Engineer: An arginine on a target helix forms the starting model's salt bridge to an antibody Fv. The target is an OmpA-OmpF porin of the OOP family from Marinagarivorans, possibly just one domain.

Target: MNYVSINGERYEKRLLDLATTYTTGRGEGELSKKEVLSLITCAKDGMSVTEPELKTLYFIRQNFNFSRAAIELFDAQMLTL

Starting Fv: VH: QVQLKQSDAELVKPGASVKISCKASGYTLIGVLMHWVKQKPEQGLDWIGYINPNTGYTKYNEKFKDKVTLTADKSSSTASMHLNSLTSEDSAVYFCKRILVDADYWGQGTTLTVSS VL: DILMTQSHKFMSTSVGDRVSITCKASQDVSYYLAWYQQKPGRSPKVLIYSATTRYTGVPDRFTGSGSGTDFTLTISNVQSEDLTDYFCQQDLNQLDTFGVGTKLELK

Folding the sequences together gives this model.
Amino acid sequence: MNYVSINGERYEKRLLDLATTYTTGRGEGELSKKEVLSLITCAKDGMSVTEPELKTLYFIRQNFNFSRAAIELFDAQMLTL
Amino acid sequence: QVQLKQSDAELVKPGASVKISCKASGYTLIGVLMHWVKQKPEQGLDWIGYINPNTGYTKYNEKFKDKVTLTADKSSSTASMHLNSLTSEDSAVYFCKRILVDADYWGQGTTLTVSS
Amino acid sequence: DILMTQSHKFMSTSVGDRVSITCKASQDVSYYLAWYQQKPGRSPKVLIYSATTRYTGVPDRFTGSGSGTDFTLTISNVQSEDLTDYFCQQDLNQLDTFGVGTKLELK
């Protein structure tokens, strides 16, 4: 299954799973720059980013914690998509 | 059917503290941030900050960091905003909100009146 | 802080008209701009995110445009229910600030 459904909207499961993994455990619960690059690379997977992937990246942006450096990188990377 | 239910209006004296609560229902996704916003009449909206209710991690607008403390109780699905050392400038409507792809969801607002 | 300026606090229009509400950021916020509607006594409701993307269920008559520092919300074929308050909001780097709002009134 490539999706998870939240309030009737479909999201890319692999991106949500990565973000969840990166923000749980011992750390501050924040996405780091390295983890942001991993998310973006996963979304690209050598191809154009799909609409479900863009929606999922935007959801992650609005609903997960980022370090200051990470959110700056994330927002810059989103412009290239 | 995400719903955010906020605590009732408060009338308090200067110098006191108050807690405004926001109970979430119809939603269980881990990692979803709860945002808080202040609205004064004629002055628009001020973003206060957010809390991750599952980890307790917070981020605050610098303007509010000495005024506001955000907490959450995962077991009751309730986020709370604690305001200290109240003055008349704190009189406002306070909203909690969550952002989803299909829409944002706002509590009904809690009116705080600070009056001597 | 990034200041969001809505130069007109009040704008007058008529039902059926086309109106444009402007918002200017004090620095480049790229596409990280949202538009909100708020009716009296109600919570705000988001209309547009990422400068141009309508949320599900928002009527076609609401159009967002612009990027960088200059943004516009255009309402075509204004309806009576549209005669209310509109706020812009930037959220670059999750550091949100709002404009003071524009009230759309009957001419």

Analyst: That is Arg61. Numbering is sequential along each chain, and residues without a VH or VL label are the target's. Every structure and binding effect here is computed, not measured.

Engineer: The first step is VH L29V, in CDR-H1, where leucine rests against Ile6 and Phe59. What does it do to the strength of the complex?

Analyst: Nothing notable is predicted, so the starting design stays the parent, our best so far. The shorter valine keeps Phe59 but loses Ile6, a contact that seems dispensable.

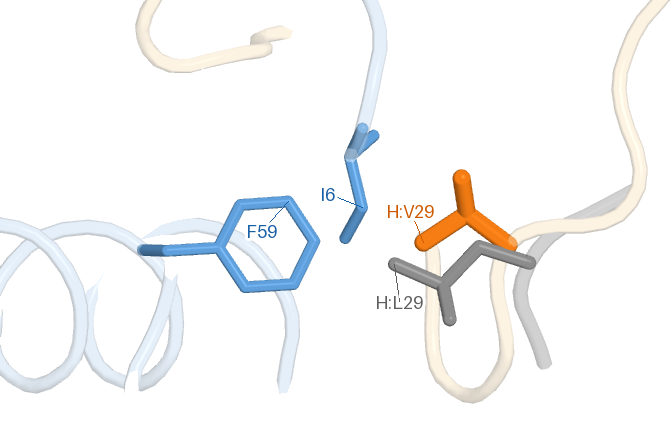
VH L29V near Ile6 and Phe59, with the old side chain gray, the new one orange and target residues blue. Only one of the repeated predictions is pictured each time, with dashes for its possible hydrogen bonds; the text counts only contacts that most of the models share.

Engineer: Take VH L33R/VL D91Y. VH Leu33 touches Asn63, while VL Asp91, in CDR-L3, makes the Arg61 salt bridge and a backbone hydrogen bond to it. Summarise the consequence.

Analyst: Reduced predicted binding, with no reliable pose. Tyrosine cannot replace the charge pairing with Arg61, a plausible cause, though two mutations share the result.

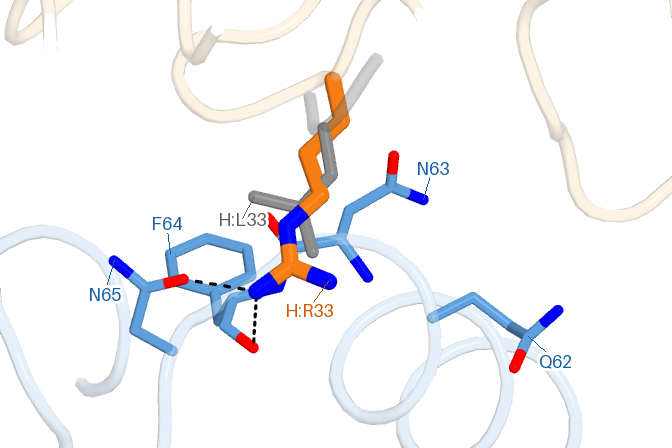
VH L33R beside target residues Gln62 to Asn65.

Engineer: VH Tyr57, in CDR-H2, hydrogen-bonds to Glu30 and lies against it and Asn65. True or false: with Y57H, the Fv no longer binds as well as the parent.

Analyst: False; it is predicted to bind about as well, and the parent stays. Histidine keeps only Asn65. New CDR-H3 packing on Tyr58 and Phe59 may compensate, or Glu30 may matter little.

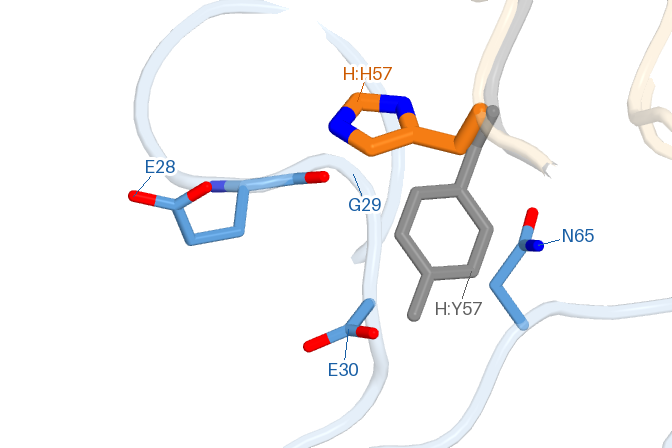
VH Y57H with Glu28, Gly29, Glu30 and Asn65.

Engineer: VL Asn93 contacts Ile71 and Glu72 and has a backbone hydrogen bond to Asp75. In what direction, if any, would N93S move binding?

Analyst: Predicted binding stays put, as does the parent. Serine gives up Glu72 but retains Ile71 and the backbone bond, so the longer side chain seems unnecessary.

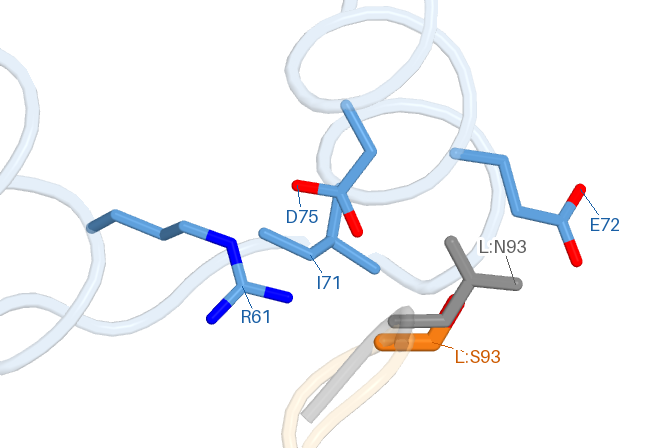
VL N93S with Arg61, Ile71, Glu72 and Asp75.

Engineer: VH Tyr105 grazes Asn7, and framework residue VL Tyr49 leans on Tyr58. True or false: VH Y105R/VL Y49G makes a weaker binder.

Analyst: True, it is predicted to be weaker, and its pose is uncertain. Glycine leaves no side chain to meet Tyr58, but the added arginine could also contribute.

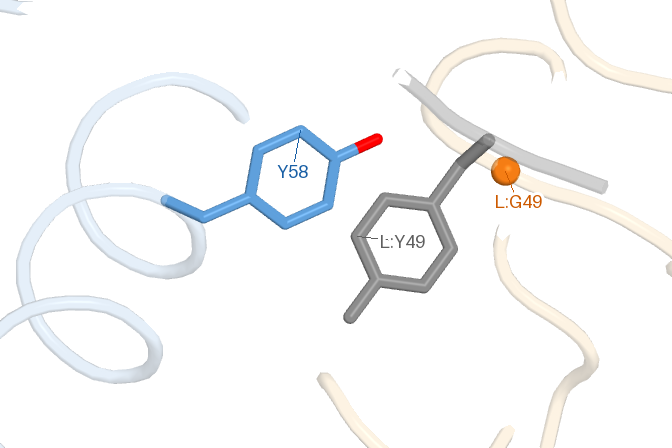
VL Y49G beside Tyr58.

Engineer: In CDR-H3, VH Leu100 brushes Asn7 and Phe59, and VH Val101 sits against Tyr11, Lys55 and Phe59. Is it true that L100E/V101I would leave binding unaffected?

Analyst: Yes, essentially, in the prediction, so neither is kept. The glutamate only skims Phe59, while the isoleucine contacts Phe59 and takes over Ile6 from VH Leu29. That looks like an even trade of hydrophobic contacts.

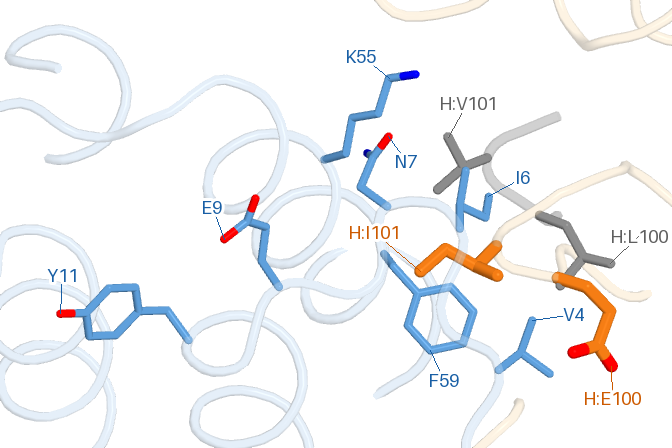
VH L100E/V101I with target residues including Ile6, Tyr11, Lys55 and Phe59.

Engineer: What does VH Y105H alone do to the complex, given the tyrosine's light touch on Asn7?

Analyst: Its predicted strength hardly changes, and the parent stands. No dependable pose emerges, so I can only tentatively infer that this position tolerates another ring.

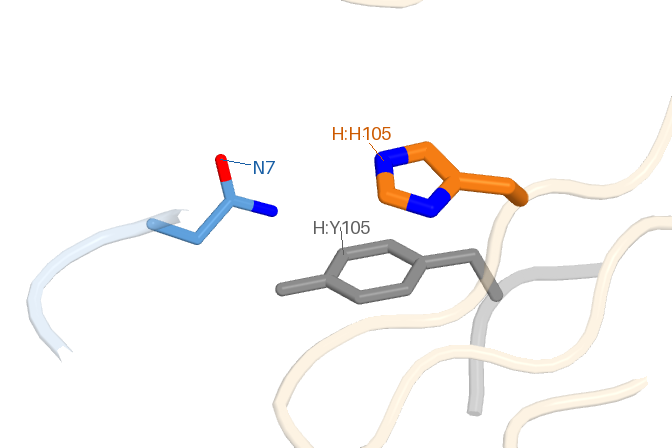
VH Y105H beside Asn7.

Engineer: Consider VH Y50A/VL Y49I. VH Tyr50 just reaches Asn65, and VL Tyr49 rests on Tyr58. What is the binding consequence?

Analyst: Binding is predicted to fall, and the pose is unresolved. Branched isoleucine may be a poor substitute for a flat ring against Tyr58, though losing VH Tyr50 could matter too.

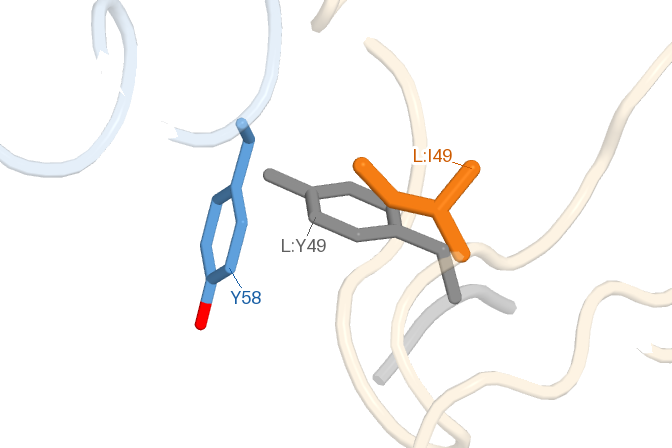
VL Y49I beside Tyr58.

Engineer: VH Leu29 contacts Ile6 and Phe59; VH Ile99 packs against Gln62 and bonds to Asn63 through its backbone. True or false: with L29I/I99D, the Fv binds less well than the parent.

Analyst: True, by prediction, and no pose is trustworthy. Since valine is tolerated at VH 29, I suspect the aspartate, whose charge would be costly to bury against Gln62.

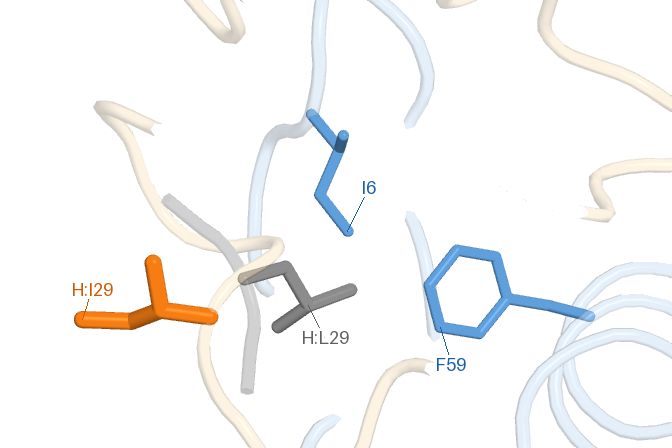
VH L29I with Ile6 and Phe59.

Engineer: Which way would VH L33R/N54R move binding? The leucine touches Asn63, and the asparagine has no stable target contact.

Analyst: Neither way, in the model, so the parent remains. VH Arg33 hydrogen-bonds to Asn63 and Asn65, and VH Arg54 brushes the target. But VH Asn52 loses its Asn65 bond, so gains and losses may cancel. Tolerance of arginine here points toward VL D91Y as the earlier problem.

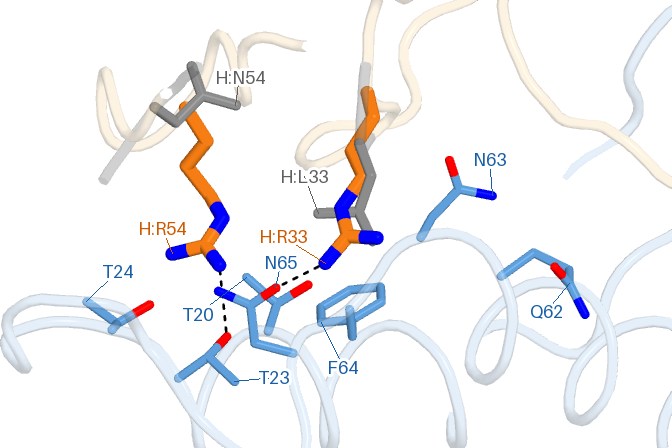
VH L33R/N54R with Thr20, Thr23, Thr24 and Gln62 to Asn65.

Engineer: Now VH L33F/VL L92K, replacing leucines that contact Asn63 and Asp75 respectively. True or false: this makes a weaker binder.

Analyst: False, it is predicted to be stronger and becomes the parent. VH Phe33 spreads across Gln62, Asn63, Phe64 and Asn65, with a backbone bond to Asn63, and VH Tyr50 now hydrogen-bonds to Asn65. VL Lys92 only grazes Arg61 and Asp75. The ring's broad coverage is the likelier cause, but the mutations arrive together.

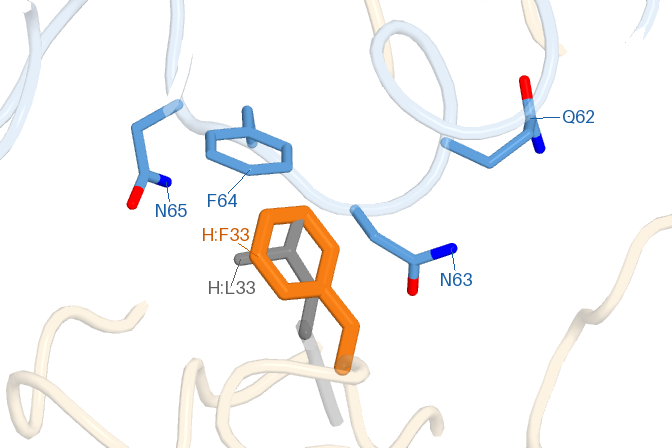
VH L33F beside Gln62, Asn63, Phe64 and Asn65.

Engineer: Would VH F33N, replacing that ring across Gln62 to Asn65, leave binding unaffected?

Analyst: No, predicted binding drops, and the pose becomes uncertain. This single mutation shows that the position matters. Leucine, arginine and phenylalanine all offer more packing surface than asparagine, which may explain it.

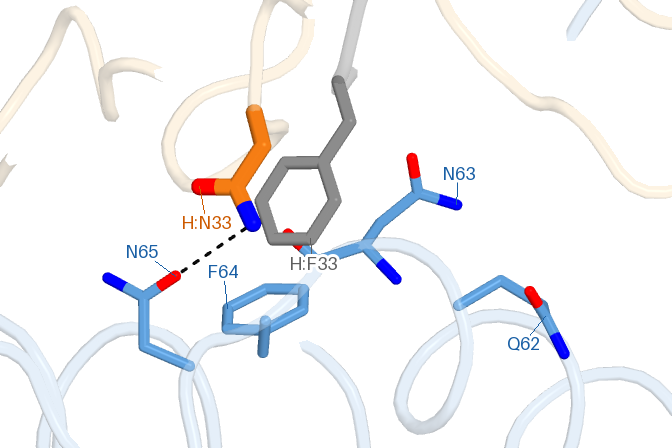
VH F33N beside target residues Gln62 to Asn65.

Engineer: VH Thr55 lightly touches Asn65, while VH Asp102 hydrogen-bonds to Asn7 and sits against Glu9. What does T55N/D102P do to the complex?

Analyst: It strengthens it in the prediction, and both mutations carry forward. VH Asn55 hydrogen-bonds to Asn65, VH Pro102 packs against Glu9 and Lys55, and VH Val101 shifts toward Tyr58 and Gln62. Proline removes a negative charge beside Glu9 and may stiffen CDR-H3, but I cannot separate that from the new hydrogen bond.

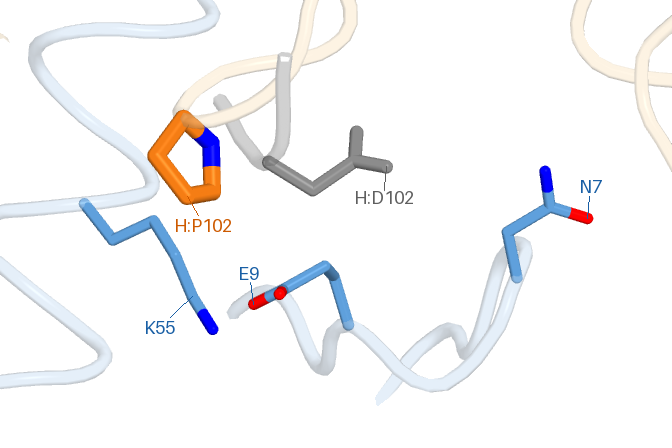
VH D102P with Asn7, Glu9 and Lys55.

Engineer: VL Tyr32, in CDR-L1, now contacts Tyr58, Arg61 and Asp75, and hydrogen-bonds to Asp75. Summarise the consequence of Y32A.

Analyst: Enhanced predicted binding, making this the parent. Alanine hardly reaches Arg61, but neighbouring VL Tyr31 now packs against Asp75 and hydrogen-bonds to it. Removing one ring may let the other settle into a better position.

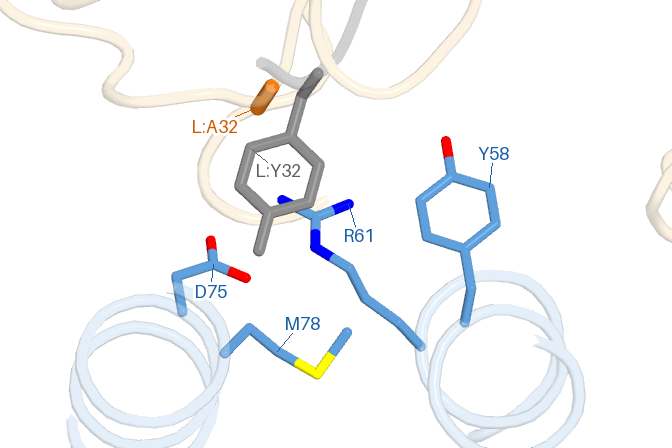
VL Y32A with Tyr58, Arg61, Asp75 and Met78.

Engineer: In this parent, VH Leu100 has a backbone hydrogen bond to Tyr11, and VL Tyr49 still meets Tyr58. True or false: with VH L100V/VL Y49I, the Fv binds less well.

Analyst: True, far less well by prediction, with no reliable pose. Every variant lacking VL Tyr49 fares worse, which suggests its ring matters, although each carries a second mutation. Here valine might also disturb the CDR-H3 backbone.

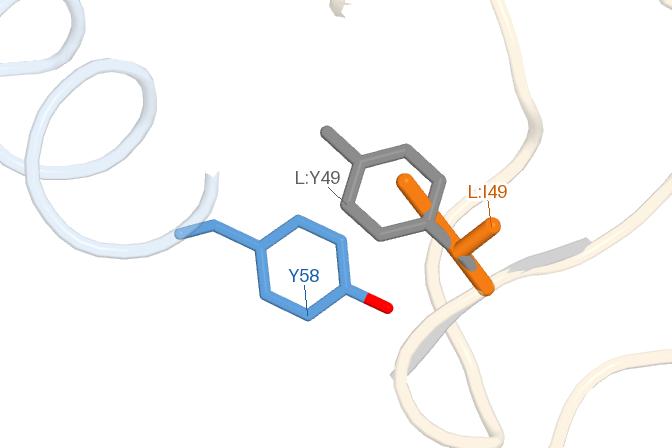
VL Y49I beside Tyr58, with the variant laid onto the earlier design's pose.

Engineer: Which design is best overall?

Analyst: The one combining VH L33F/T55N/D102P with VL Y32A/L92K. Its predicted binding is far better than the start's, and its modelled interface is moderately confident.

Final Fv: VH: QVQLKQSDAELVKPGASVKISCKASGYTLIGVFMHWVKQKPEQGLDWIGYINPNNGYTKYNEKFKDKVTLTADKSSSTASMHLNSLTSEDSAVYFCKRILVPADYWGQGTTLTVSS VL: DILMTQSHKFMSTSVGDRVSITCKASQDVSYALAWYQQKPGRSPKVLIYSATTRYTGVPDRFTGSGSGTDFTLTISNVQSEDLTDYFCQQDKNQLDTFGVGTKLELK

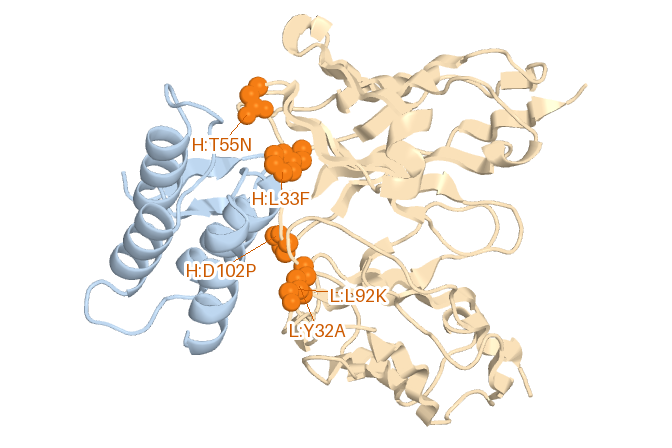
The whole final complex, with the target pale blue, the Fv pale orange and side chains that differ from the start as orange spheres.

Engineer: What does this target want from a binder?

Analyst: The predictions favor a broad side chain, phenylalanine among those tried, at VH 33 over Gln62 to Asn65, with hydrogen-bonding partners for Asn65 at VH 50, 52 and 55. They favor hydrophobic VH Val32, Ile99 and Val101 along Tyr58, Phe59 and Gln62, with CDR-H3 backbone bonds to Tyr11 and uncharged VH Pro102 beside Glu9.

On VL, they favor Asp91 paired with Arg61, Gln94 bonding to the target backbone, Tyr49 against Tyr58, and a small residue at 32 so that VL Tyr31 can reach Asp75. Avoid asparagine at VH 33. On the weaker evidence of paired mutations, also avoid aspartate at VH 99 and losing VL Asp91 or VL Tyr49.